The target is a type II toxin-antitoxin system RelE family toxin from Corynebacterium.

Target sequence: MKFTKQATKELRKIRQGNPDIFRKIRESIKDLAENPFPNGYKKLKGEDDAYRIRVGSYRVLYTVKDAELLIEVFRVGPRGDVYKHITQ

Starting nanobody, numbered sequentially along the chain: QVQLQESGGGLVQAGGSLRLSCAASGSISTILQTGWYRQAPGKQRELLASILANGKTTYADSVKDRFTISRDNAKNTVYLQINSLKPEDTAVYYCNSHISLRGGSSDEYWGQGTQVTVSS

Everything said here about structures and binding is computed, not measured.

## Candidate 1

What do S29G, L32W and G103N do, when the binder's L32 rests on target F37 and L69, G103 grazes target D48, and S29 has no steady partner?

The candidate ranks worse than its parent, the best design so far, and has no reliable pose. Tryptophan may be too bulky here, though the glycine changes could also alter the loops.

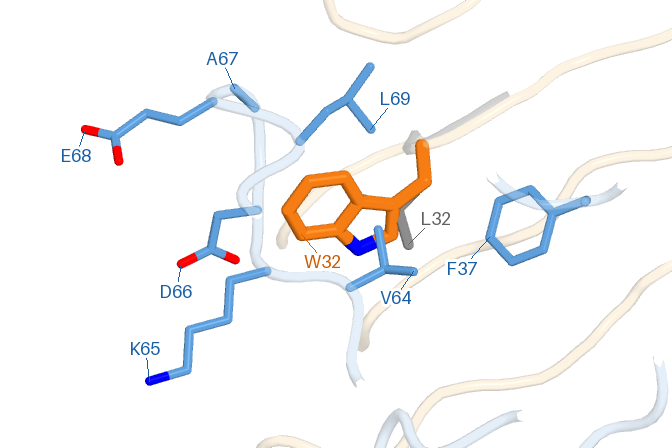
L32W overlaid on the parent's pose near target F37 and L69, with the old side chain gray, the new one orange and target residues blue. Throughout, dashed lines are the polar contacts of just the one model drawn; the text follows the consensus of the predictions, so the two can differ.

## Candidate 2

The binder's A53 touches target A67 and L69, and S106 hydrogen-bonds to target Y51. How do A53L and S106A fare?

They are expected to hurt, and the pose becomes uncertain. Alanine cannot make serine's side-chain hydrogen bond, and leucine may crowd a close contact.

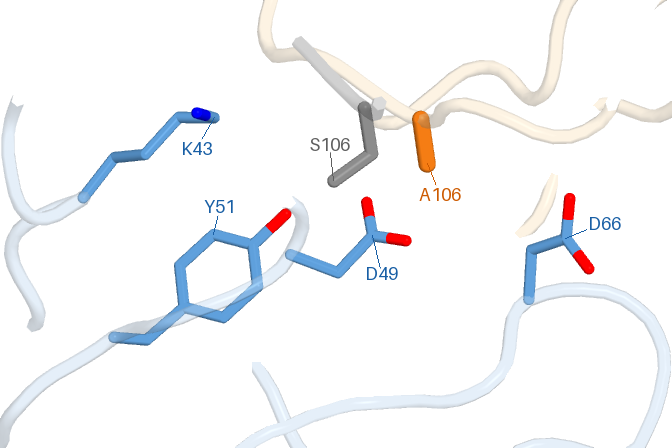
S106A beside target D49 and Y51.

## Candidate 3

What follows from T30N, A53P and H98F? Binder T30 and A53 touch target A67, A53 also meets L69, and H98 lies against target F37 and Y41, hydrogen-bonding to the latter.

This candidate ranks far worse, with no dependable placement. Phenylalanine cannot keep histidine's hydrogen bond and proline may strain CDR2, but neither effect is isolated.

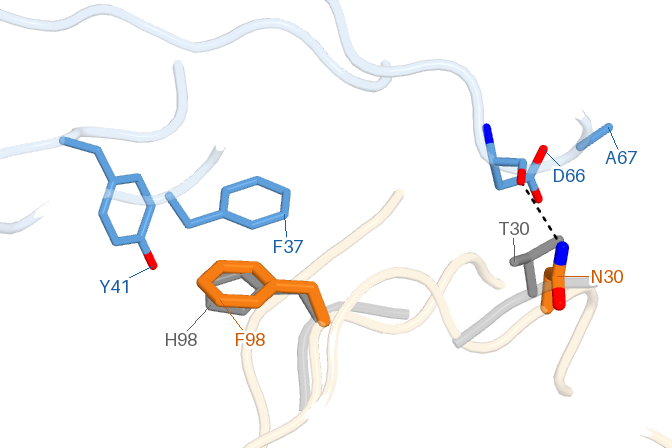
H98F and T30N with target F37, Y41 and A67.

## Candidate 4

How does the binder respond to L32H and K56Q, given that L32 contacts target F37 and L69 and K56 forms a salt bridge with target E34?

The modelled interface deteriorates and no clear pose emerges. Plausibly, histidine suits the hydrophobic patch less well, or neutral glutamine is a poor replacement for the charge.

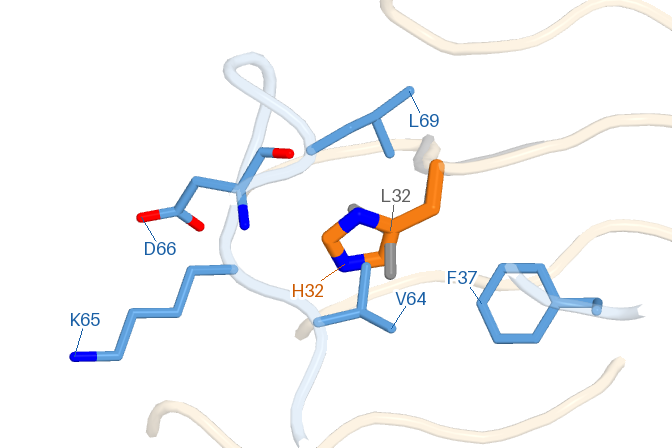
L32H overlaid on the parent's pose near target F37 and L69.

## Candidate 5

Binder H98 sits against target F37 and Y41, while D107 only brushes target K43. What comes of H98E with D107N?

The ranking is about the same, and the parent stays. E98 keeps histidine's contacts, including the hydrogen bond, and adds packing and a hydrogen bond to target Y51; N107 has no steady partner. The extra contacts may be offset by the cost of burying a charge.

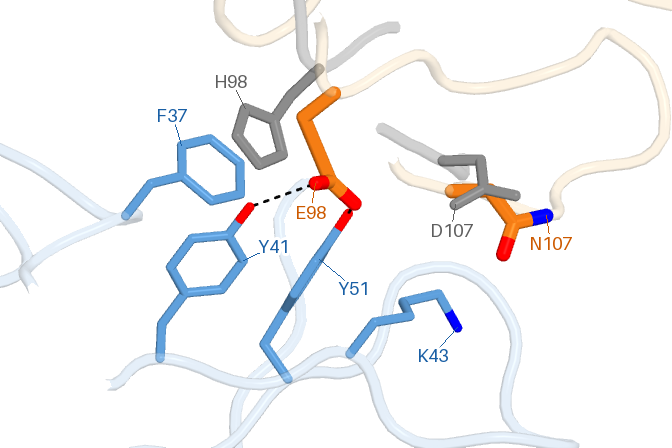
H98E and D107N among target F37, Y41, K43 and Y51.

## Candidate 6

What about N54K and S105L, where binder N54 leans on target L69 and S105 scarcely reaches target D48?

The pair ranks worse and cannot be placed with confidence. Leucine offers an aspartate no polar partner, and lysine brings charge beside a hydrophobic residue; either might be responsible.

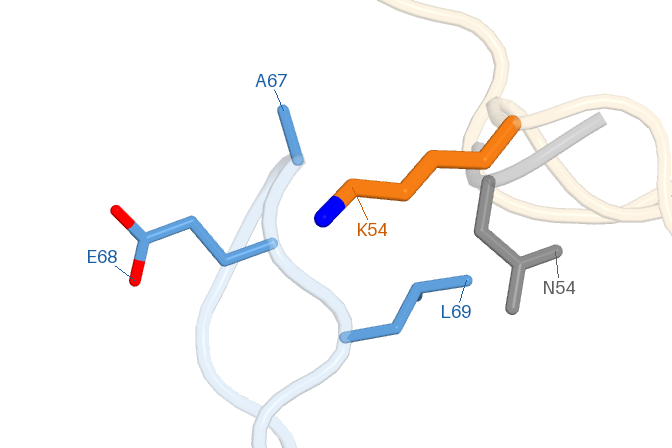
N54K near target A67, E68 and L69.

## Candidate 7

Binder T30 touches target A67, H98 meets target F37 and Y41, and G104 skims target D48 and D49. What is the effect of T30Y, H98W and G104H?

Together they are expected to hurt, leaving the binding mode unresolved. All three add bulk, and position 98 may lack room for a large ring.

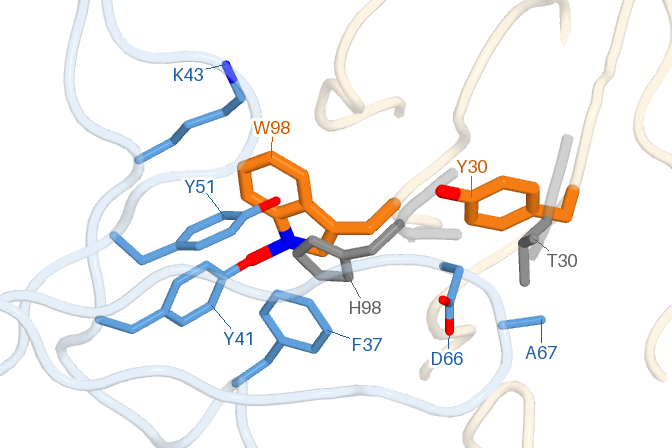
H98W and T30Y with target F37, Y41 and A67.

## Candidate 8

How do the conservative substitutions L52M and K56R fare, with binder L52 nestled against target P36 and L69 and K56 paired with target E34?

They rank worse, without a trustworthy pose. Hydrophobicity and charge are both preserved, so side-chain shape may matter in this part of CDR2.

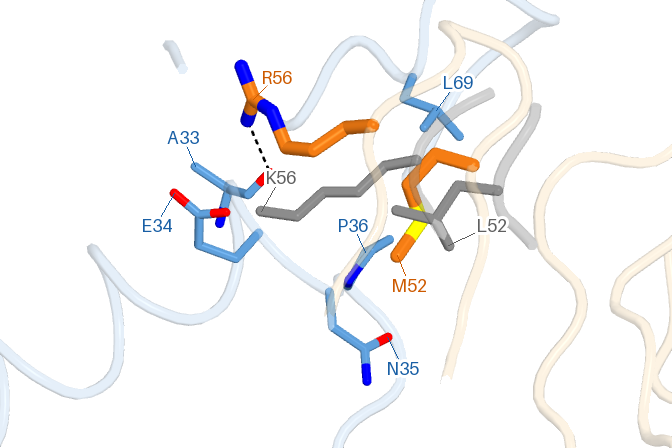
L52M and K56R facing target E34, P36 and L69.

## Candidate 9

What happens with L52V and S106Y, which alter the binder's packing on target P36 and L69 and its hydrogen bond to target Y51, respectively?

The modelled interface deteriorates, and the binder finds no settled position. Valine may fall short of leucine's reach, or tyrosine may not fit serine's space.

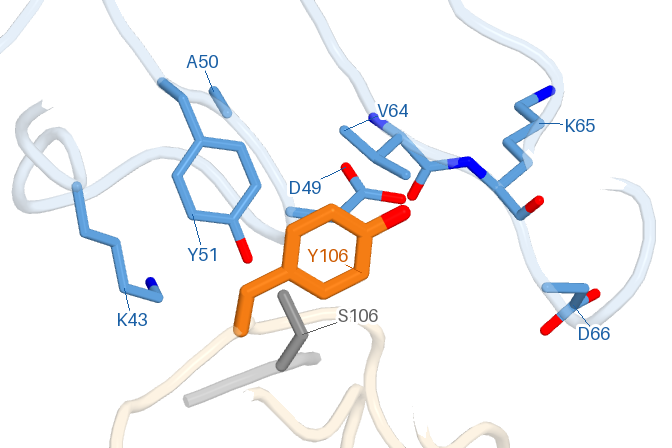
S106Y overlaid on the parent's pose near target D49, Y51 and V64.

## Candidate 10

Binder Q33 lies on target F37, G104 grazes target D48 and D49, and S106 hydrogen-bonds to target Y51. What do Q33F, G104Y and S106N bring?

The candidate ranks better and becomes the parent. F33 packs against target N35 and F37, while Y104 has no steady contact. N106 hydrogen-bonds to target D49 and Y51, with backbone hydrogen bonds to K43 and D49.

Elsewhere, binder L52 reaches target E34 and S100 hydrogen-bonds to target D66, while contacts with target A67 and between L32 and target F37 disappear. Aromatic packing and the richer polar network probably contribute, though their shares are unknown.

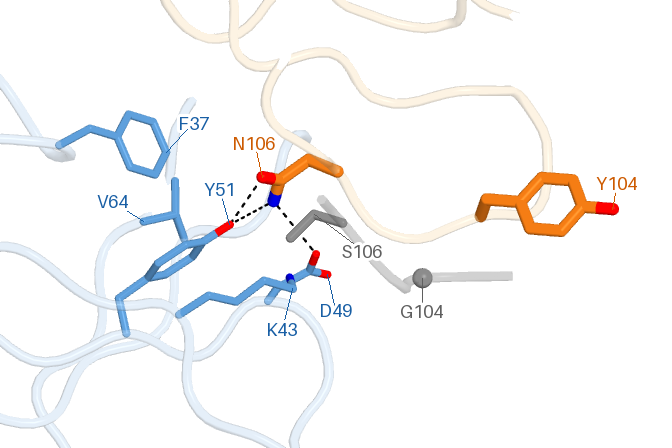
S106N and G104Y with target K43, D49 and Y51.

## Candidate 11

In this parent, binder H98 still packs on target F37 and Y41 and hydrogen-bonds to Y41, and S105 rests on target D48. How do H98V and S105R compare?

They rank far better, and both are carried forward. V98 gives up the hydrogen bond but touches target F37, Y41 and Y51. R105 lies along target D48 and D49, forming a salt bridge with D48.

The pose shifts, bringing framework L47 onto target N39 and trading several peripheral contacts. A compact hydrophobic residue among aromatic rings and a positive charge beside aspartates both plausibly help.

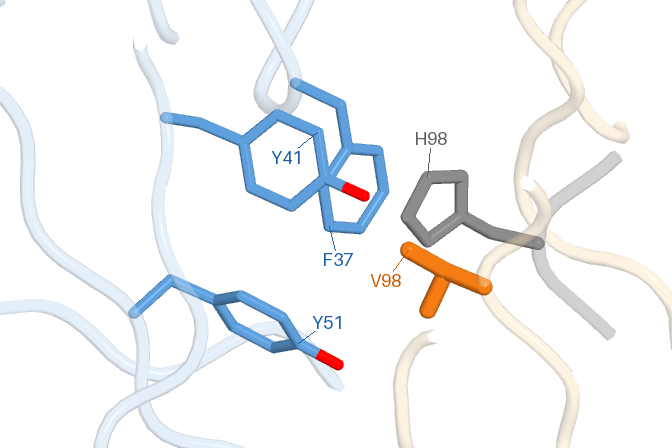
H98V among target F37, Y41 and Y51.

## Candidate 12

What results from L32E, N96Y and R105N, when binder L32 touches target L69, N96 hydrogen-bonds to target Y41, and R105 pairs with target D48?

The modelled interface deteriorates sharply, and no convincing pose remains. Likely costs include a charge on the hydrophobic patch, crowding at position 96 and the loss of the salt bridge.

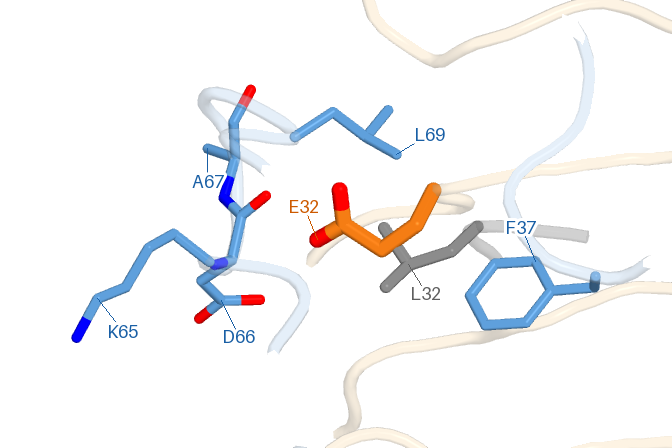
L32E near target F37, D66 and L69.

## Candidate 13

Binder G103 has no steady partner, whereas E108 hydrogen-bonds to target Y41 and lies against K43. What do G103S and E108A change?

They are expected to help, making this the new parent. S103 also lacks a steady contact, A108 simply packs on target Y41, and binder A53 leaves target A67. These contacts do not explain the gain.

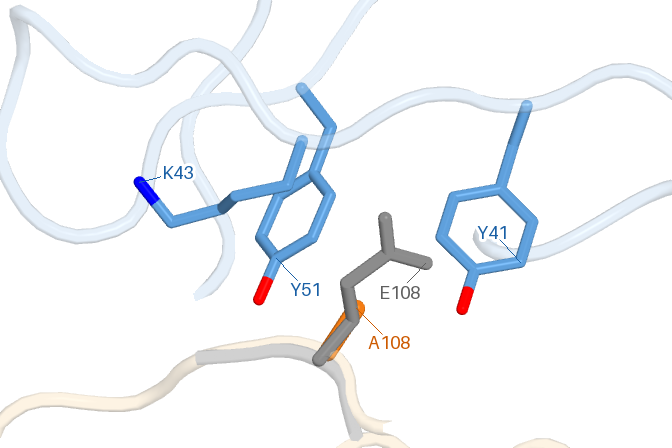
E108A beside target Y41, K43 and Y51.

## Candidate 14

How do F33Y, V98T and N106W perform? Binder F33 and V98 share target F37, V98 also touches Y41 and Y51, and N106 hydrogen-bonds to target D49, Y51 and the V64 backbone.

The candidate ranks far worse, and its pose is unreliable. Tryptophan probably cannot reproduce asparagine's network, and the other substitutions put hydroxyls into hydrophobic contacts.

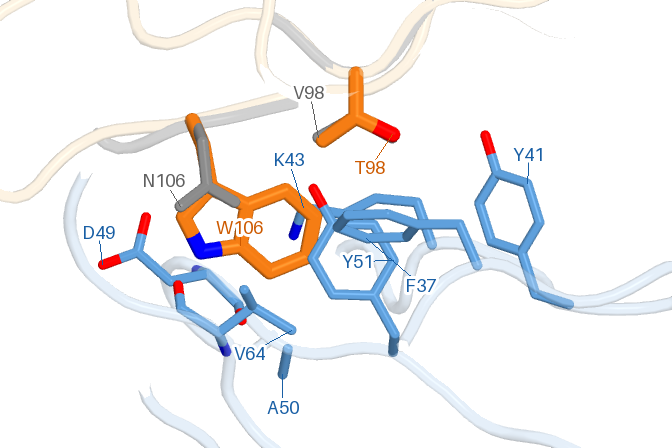
N106W and V98T overlaid on the parent's pose near target F37, Y41, D49 and Y51.

## Candidate 15

With binder Y104 barely reaching target D49 and D107 resting on target K43, what do Y104F and D107S do?

They are expected to hurt considerably. F104 remains marginal, S107 only brushes target K43 and Y51, and binder N106 loses its hydrogen bond to Y51. Aspartate may steady the loop in this pose, although D107N was tolerated alongside H98E in the starting design, and Y104F could also contribute.

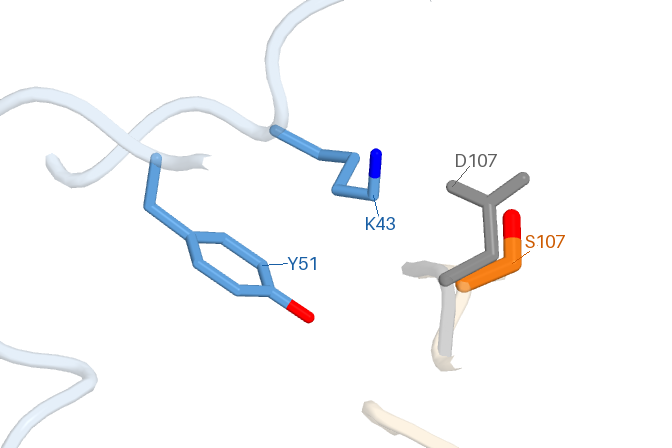
D107S near target K43 and Y51.

## Candidate 16

Binder L32 meets target L69, F33 meets target F37, and R105 forms a salt bridge with target D48. What follows from L32R, F33S and R105P?

The result ranks far worse, with no credible pose. Replacing two hydrophobic side chains and removing the charge at 105 probably undermines both regions.

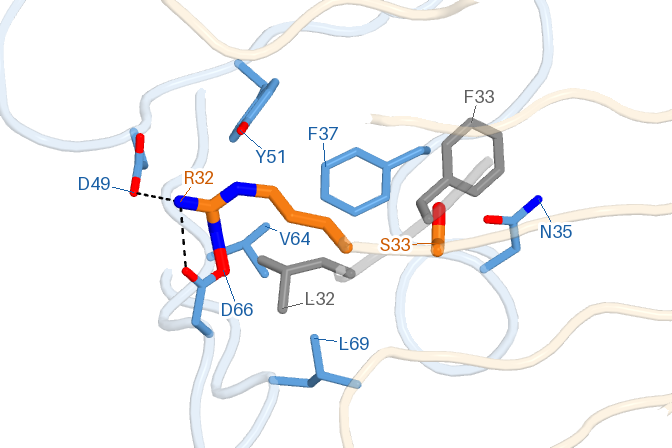
L32R and F33S near target F37 and L69.

## What does this target want from a binder?

Candidate 13 is the overall best. It carries Q33F, H98V, G103S, G104Y, S105R, S106N and E108A, ranks far better than the start, and has a confidently predicted interface.

Final sequence: QVQLQESGGGLVQAGGSLRLSCAASGSISTILFTGWYRQAPGKQRELLASILANGKTTYADSVKDRFTISRDNAKNTVYLQINSLKPEDTAVYYCNSVISLRSYRNDAYWGQGTQVTVSS

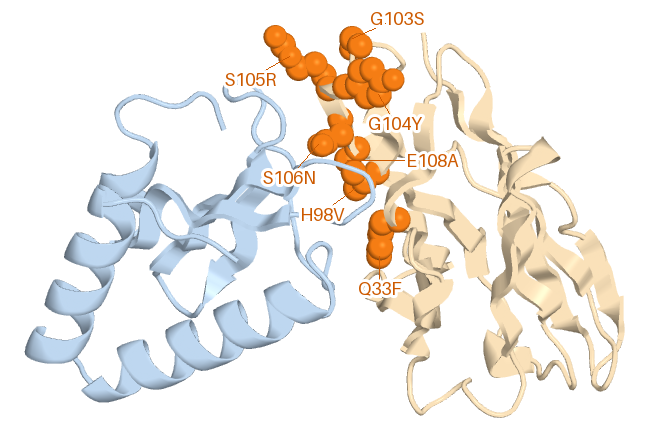
The final complex, with the target pale blue, the binder pale orange and side chains that differ from the start as orange spheres.

The predictions favor hydrophobic cover for the target's exposed rings and leucine: binder L32 and L52 on target L69, F33 on target F37, and compact V98 among target F37, Y41 and Y51.

Around that core, they favor positive charges, with binder K56 facing target E34 and R105 facing target D48. Modest polar side chains complete the interface: binder N96 bonds to target Y41, N106 links target D49, Y51 and V64, and D107 rests on target K43.

They disfavor large aromatics at binder positions 98 and 106, polar or bulky replacements for L32, changes to CDR2, and loss of either salt bridge. Because every candidate combines substitutions, these preferences are inferences rather than isolated effects.